Scientist: Which surface of the target, a transporting ATPase from Marinobacter, does this antibody Fv cover?

Colleague: Mainly a short helix and the tyrosine-rich loop after it, with a neighbouring strand at the edge. All structures and binding changes here are computed predictions, not laboratory measurements.

Scientist: The target sequence is: MNHNPDDLITLFNGLFLESHQTVLVRGGHEPEYLPAAGPDAPAQVVFAHGYFASALHEIAHWCIAGEQRRTLYDYGYWYCPDGRTPEQQFAFEQVEVKPQAIECMMALAAGFRFNISVDNLAGSGAANETLFRHNLCLQADSYLANGLPARAQIFFDALVRFYGTGSRIHEDWTRTRKRLTGMLPDFDPSRIPEIL

The starting binder, with heavy chain (HC) and light chain (LC) each numbered sequentially, is: VH: QVQLKESGPGLVAPSQSLSITCTVSGFSLADEIFSWIRQPPGKGLEWLGVIDDLDIVQYNSAFLSRLSISKDNSKSQVFLKMNSLQTDDTAIYYCVRIEEQKLDVWGAGTTVTVSS VL: DVLMTQTPLSLPVSLGDQASISCRSSQSLVRSSGVNLLEWYLQKPGQSPQLLIYKASNRFSGVPDRFSGSGSGTDFTLKINRVEAEDLGLYYCFQESKLPLTFGGGTKLEIK

Here is the predicted structure of the unmutated complex.
């Protein structure tokens, strides 16, 4: 199964250009969100580096952002830089649980390996990763049982149809859940970097 | 006419909790983003946190352990709660609307003094 | 945290003078789109702050055209052409780019 970000762009734009005046765009070094500037200038969800994982990550953030937040550059919540203190790292992890749970559901729908995004390489706040993984899994359980937020559900269903994953979602979630909680090891990263 | 009005306790003893209510009039609370900002006496402005149109909250991490922001759309009210007050929490507390990347409407502020 | 440094701390003027206030950020505020998430506020004595400029250079509705903002990245300037009595007070810059959101220390515009 090939995971080409161009397919995500085609699916996203087909679903949300007319309904939400929003497009998914391949960008450079940093992700960003630009609000709509008028009828001929739709809002842009910009993912970095052309990575499939980066596209899913940014789509998930868009799906959680309310209508008023989508009128703001970067949803009004700007980038949280690396080098966070323990307090800053805890705050970051609290706001990332829902979007990364949505990203996890979309990765399942695409048959794509999900990995968490909470690294703090320059800082001292790494102690909460186990709690983050636990909270993410609880949130993802709820999304599977009760449904995703509206825009996320629309995109999830489109991914399931496009990648043909419907019959294996629960099996793949069971396996992913065990990996995230430490009941199964991560795959050996020496073969393929997770971001690529 | 859009207005924000803060109501708070005035005087609070150290180690106690602060509760401030922002009452919103002239527009729908449910569709708006609000921030809390404070100004200690003779000092500058300090951002405390924000609550959005889906009730998602982000806090200044310096206050994360003791700060809570919430709202009740049916009462047109936004709330600030802060625990474990100290004398340096004495300030004017402002409720502020965020609209299209602007802090466009400010309440008049409510003064909270933390003293024994 | 993004440190916002304003200069001068106090700016005495005569009415009708030009005034210029500098704001420097410890980190760049420009996005790849070219947008700078930098704002200017005026707090008149005994009042709440009021918005003057957003996105570094856009005047808020009702703000006189004698106010102008400029700059990009880390260096920003607020200019007041022909200061009026109603312009006196404390000026703050504010960055909306990175958490925690932070204000400059303020500049007091006052009569000589």
């Amino acid at each position: 199964m090939n995971h080409n970000p161009d397919d995500l762009i085609t699916l996203f734009n087909g679903l949300f250009l007319e309904s939400h005046q929003t497009v998914l765009v391949r960008g450079g070094h940093e992700p960003e969100y630009l609000p709509a500037a008028g009828p001929d200038a739709p809002a842009q969800v910009v993912f970095a580096h052309g990575y499939f994982a980066s596209a899913l990550h940014e789509i998930a953030h868009w799906c959680i952002a309310g209508e008023q937040r989508r009128t703001l550059y970067d949803y009004g919540y700007w980038y949280c830089p690396d080098g966070r203190t323990p307090e800053q790292q805890f705050a970051f992890e609290q706001v990332e649980v829902k979007p990364q749970a949505i990203e996890c559901m979309m990765a399942l729908a695409a048959g794509f390996r999900f990995n968490i995004s909470v690294d703090n390489l320059a800082g001292s706040g790494a102690a909460n990763e186990t709690l983050f993984r636990h909270n993410l899994c609880l949130q993802a359980d709820s999304y599977l049982a009760n449904g995703l937020p509206a825009r996320a559900q629309i995109f999830f269903d489109a991914l399931v149809r496009f990648y043909g994953t419907g019959s294996r979602i629960h099996e793949d979630w069971t396996r992913t859940r065990k990996r995230l909680t430490g009941m199964l090891p991560d795959f050996d990263p020496s073969r393929i970097p997770e971001i690529l | 006419q859009v207005q924000l009005k803060e109501s708070g306790p005035g005087l609070v003893a150290p180690s106690q909790s602060l509760s401030i209510t922002c009452t919103v009039s002239g527009f729908s609370l449910a569709d708006e983003i609000f921030s809390w900002i404070r100004q200690p006496p003779g000092k500058g402005l300090e951002w405390l946190g924000v609550i959005d149109d889906l009730d998602i909250v982000q806090y200044n991490s310096a206050f994360l352990s003791r700060l809570s922001i919430s709202k009740d759309n049916s009462k047109s009210q936004v709330f600030l709660k802060m625990n474990s007050l100290q004398t340096d929490d004495t300030a004017i507390y402002y409720c502020v609307r965020i609209e299209e990347q602007k802090l466009d409407v400010w309440g008049a502020g409510t003064t909270v003094t933390v003293s024994s | 945290d993004v440190l916002m440094t304003q200069t001068p701390l106090s700016l005495p003027v005569s009415l009708g003078d030009q005034a210029s206030i500098s704001c420097r950020s410890s980190q760049s505020l420009v996005r790849s789109s070219g947008v700078n998430l930098l704002e200017w506020y005026l707090q008149k004595p005994g009042q709440s702050p009021q918005l003057l400029i957003y996105k570094a250079s856009n005047r808020f509705s009702g703000v006189p055209d004698r106010f102008s903002g400029s700059g990009s990245g880390t260096d920003f300037t607020l200019k007041i052409n022909r200061v009026e009595a109603e312009d006196l007070g404390l000026y703050y810059c504010f960055q909306e780019s990175k958490l925690p959101l932070t204000f400059g220390g303020g500049t007091k515009l006052e009569i000589k």

Each step is compared with the reference, the best design so far. Is the target predicted to be bound less tightly after D to E at HC position 53?

Colleague: Yes, much less tightly. In CDR-H2, D53 rests against target G66 and Q68 and hydrogen-bonds to the backbone of E67 and Q68. The variant has no reliable pose. Glutamate keeps the charge but may overreach those backbone partners.

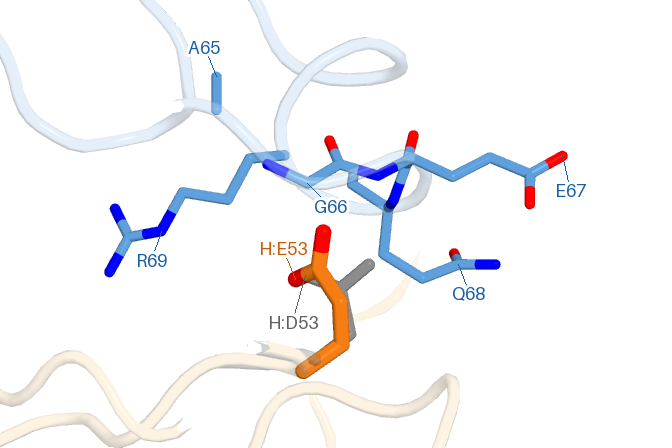
HC D to E at position 53 near target G66, E67 and Q68, with the old side chain gray, the new one orange and target residues blue. Dashes in these pictures mark polar contacts in a single prediction; the text counts only contacts that most of the models share.

Scientist: True or false: Q to K at HC position 58 leaves predicted binding about equal?

Colleague: False; it is far worse. Q58 hydrogen-bonds to target R69 and lies against W78. Lysine would put a positive charge beside that arginine, which may be why no convincing complex emerges.

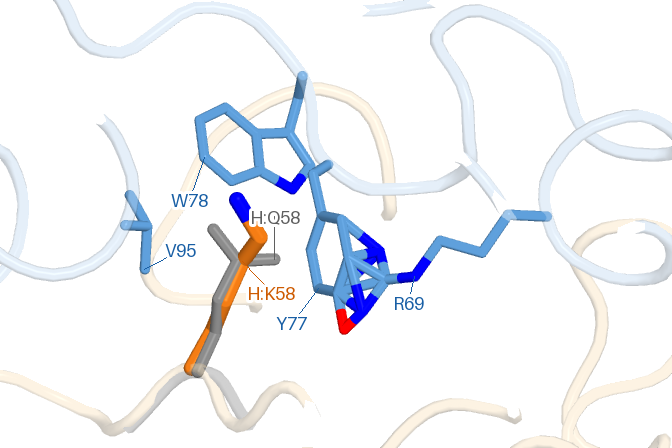
HC Q to K at position 58, with target R69 and W78.

Scientist: Say whether I to V at HC position 56 raises predicted binding.

Colleague: It doesn't; it lowers it sharply, leaving the pose uncertain. I56 only grazes target I64 and R69, so its contacts don't explain why removing a methyl group costs so much.

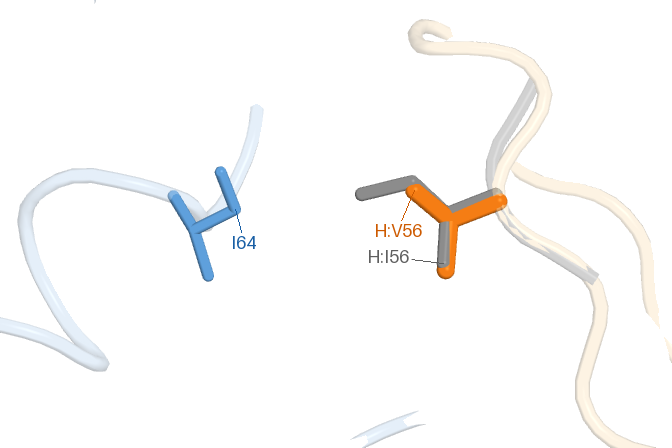
HC I to V at position 56, with target I64.

Scientist: Is binding expected to loosen after L to W at HC position 54?

Colleague: Yes, greatly. L54 sits against target G66, and the variant cannot be placed with confidence. So close to the target's backbone, there may be no room for an indole ring.

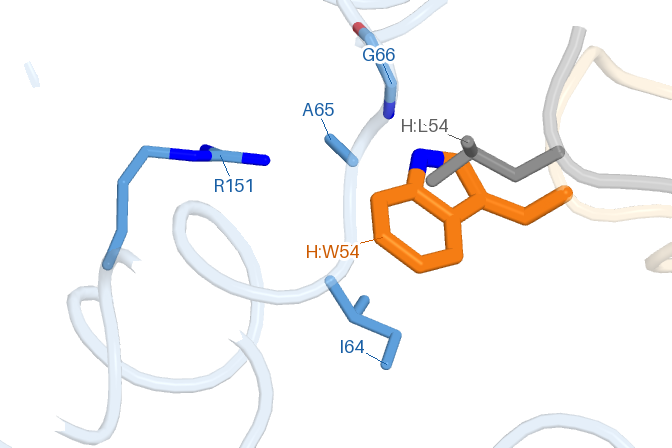
HC L to W at position 54, with target I64, A65 and G66.

Scientist: Suppose K to Y at LC position 98 matches the reference in predicted binding. True?

Colleague: False; it is worse. K98, in CDR-L3, has no lasting contact, whereas tyrosine meets target Y79 and P81, and LC E96 picks up W78. The added contacts don't account for the decline.

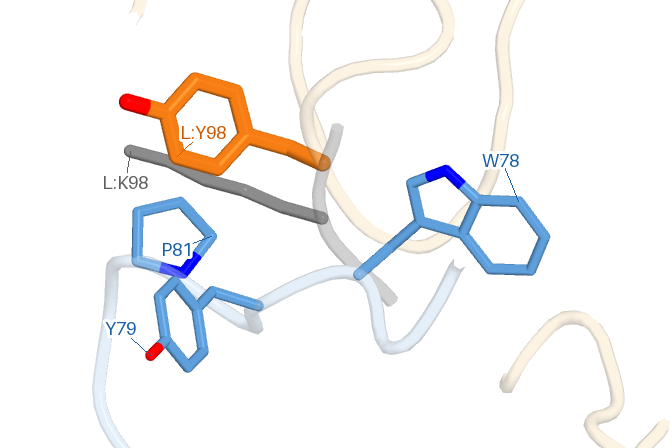
LC K to Y at position 98, with target W78, Y79 and P81.

Scientist: Does S to Y at LC position 97 raise modelled binding?

Colleague: No, it lowers it steeply. S97 has no stable target partner, and the tyrosine variant finds no dependable pose. A large ring might distort CDR-L3, but the contacts offer no evidence.

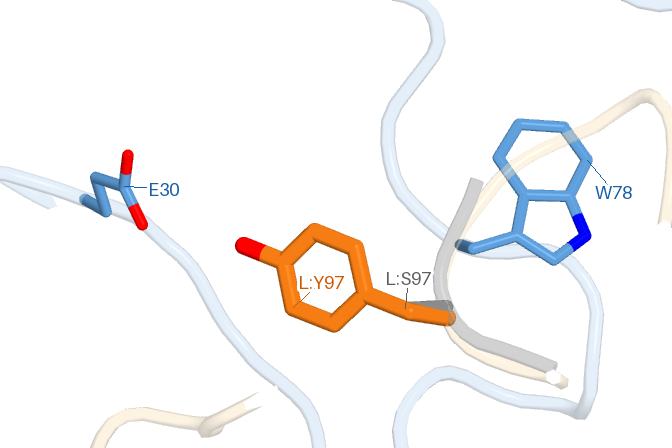
LC S to Y at position 97, with target E30 and W78.

Scientist: Should we expect a looser hold after D to L at HC position 52?

Colleague: No, the prediction is far tighter, and this becomes the reference. D52 forms a salt bridge with target R69. Leucine gives that up, but still lies against R69 and adds W78. The pose shifts, and HC D31 takes over from HC D53 in hydrogen-bonding to the target's E67 backbone. Arginine's hydrocarbon stem and an aromatic ring plausibly suit a nonpolar neighbour better than a charge that is costly to bury.

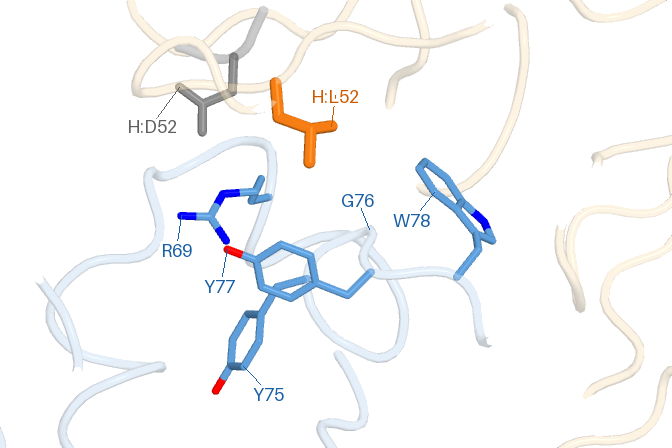
HC D to L at position 52, with target R69, Y75 and W78.

Scientist: My claim is that R to K at LC position 31 leaves predicted binding about equal. True or false?

Colleague: True, so the reference stays. In CDR-L1, either residue leans on target Y73 and forms a salt bridge with D74. A positive charge on a long side chain seems sufficient.

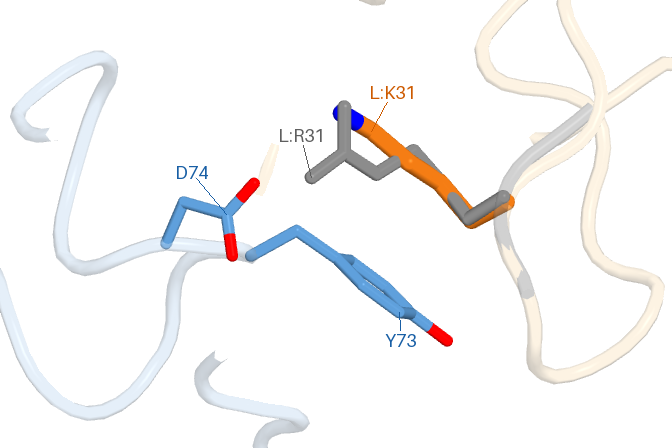
LC R to K at position 31, with target Y73 and D74.

Scientist: Say whether Q to K at HC position 58 raises predicted binding, now alongside HC L52.

Colleague: It does, and the variant is the new reference. Here Q58 hydrogen-bonds to the backbone of target G76 and touches F92, while lysine only brushes G76 and Y79. The pose shifts again: HC D31 gains packing on target Q68, D53 on G66 and Y59 on Q88, though other contacts go. Position 58 no longer contacts R69 in this background, which may be why the same substitution fares so differently.

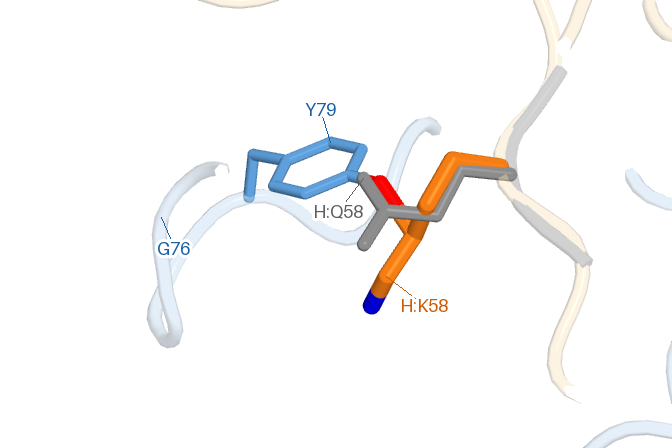
HC Q to K at position 58, with target G76 and Y79.

Scientist: Is the modelled grip weaker after I to R at HC position 98?

Colleague: Yes, much weaker. I98, in CDR-H3, packs against target L72. Arginine keeps that contact and hydrogen-bonds to Y77, but HC D31, D53 and L64 lose packing on target Q68, G66 and P81, respectively. The larger side chain may unseat the binder.

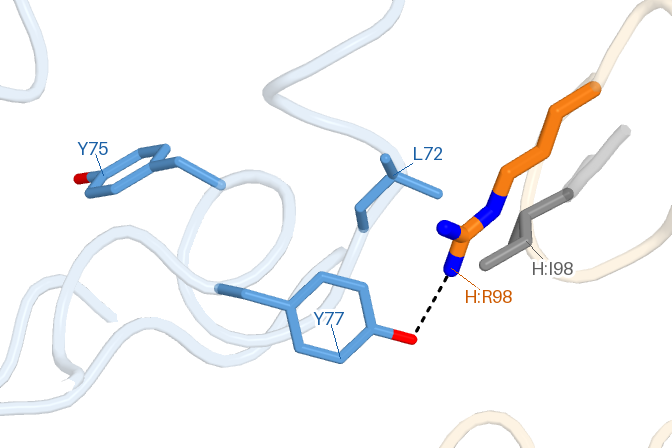
HC I to R at position 98, with target L72, Y75 and Y77.

Scientist: True or false: D to K at HC position 55 makes little difference to predicted binding?

Colleague: False; it is far worse, with no trustworthy pose. D55 hardly reaches target V95, which explains little. Reversing the charge might disturb CDR-H2 itself.

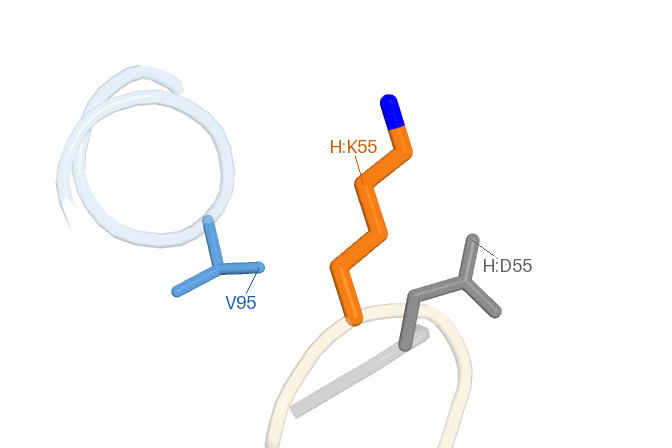
HC D to K at position 55, with target V95.

Scientist: Does L to Y at LC position 99 improve predicted binding?

Colleague: No, it falls heavily. L99 nestles against target Y75 and Y79. Tyrosine meets W78 and C80 instead, the pose moves, and the HC packing gained with K58 disappears. The ring is probably too bulky.

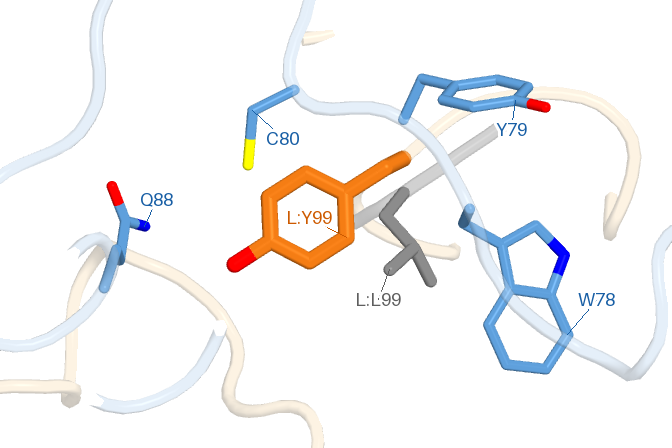
LC L to Y at position 99, with target W78, Y79 and C80.

Scientist: Is the target expected to be held less tightly after S to N at LC position 32?

Colleague: No, about equally, so serine stays. Both residues hydrogen-bond to target E32, and asparagine's extra packing there brings no evident benefit.

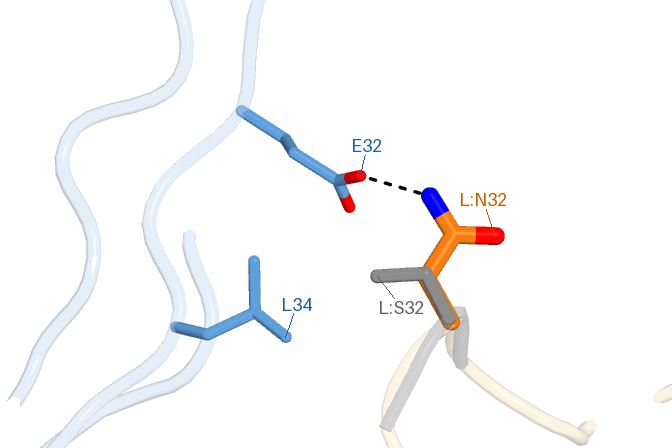
LC S to N at position 32, with target E32 and L34.

Scientist: Claim: I to Y at HC position 98 and the reference are about equal in predicted binding. True?

Colleague: False; the variant is far worse. Like arginine, tyrosine keeps target L72, hydrogen-bonds to Y77 and loses packing on Q68, G66 and P81. Since a charged and a neutral residue behave alike, size is the likelier cause.

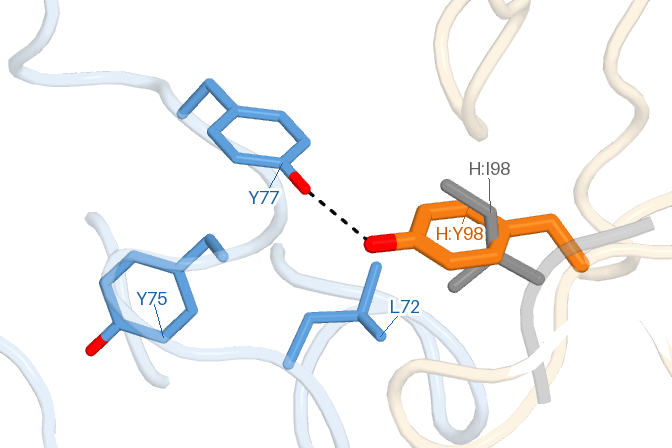
HC I to Y at position 98, with target L72, Y75 and Y77.

Scientist: Which design is best overall?

Colleague: The one carrying HC L52 and K58, which has a confidently modelled interface and is predicted to bind far better than the start: VH: QVQLKESGPGLVAPSQSLSITCTVSGFSLADEIFSWIRQPPGKGLEWLGVILDLDIVKYNSAFLSRLSISKDNSKSQVFLKMNSLQTDDTAIYYCVRIEEQKLDVWGAGTTVTVSS VL: DVLMTQTPLSLPVSLGDQASISCRSSQSLVRSSGVNLLEWYLQKPGQSPQLLIYKASNRFSGVPDRFSGSGSGTDFTLKINRVEAEDLGLYYCFQESKLPLTFGGGTKLEIK

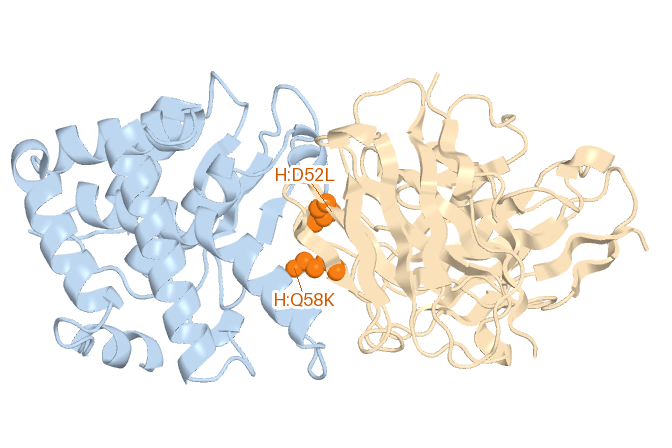
The final complex, target pale blue and binder pale orange, with side chains that differ from the start as orange spheres.

Scientist: So what does this target want from a binder?

Colleague: The predictions favor medium-sized aliphatic side chains at the centre: HC L52 against target R69 and Y75, HC I98 against L72, and LC L99 against Y75 and Y79. Around them, they favor polar partners: HC D53 for target G66 and R69, arginine or lysine at LC 31 for D74, and a small hydrogen-bond donor at LC 32 for E32. Lysine at HC 58 is favored only with L52 in place.

They disfavor bulkier residues at HC 54 and 98, tyrosine at LC 97 to 99, and lysine at HC 55. Even conservative substitutions at HC 53 and 56 fare badly, at least in the starting design. On this surface, the fit of the whole pose appears to matter more than any added contact.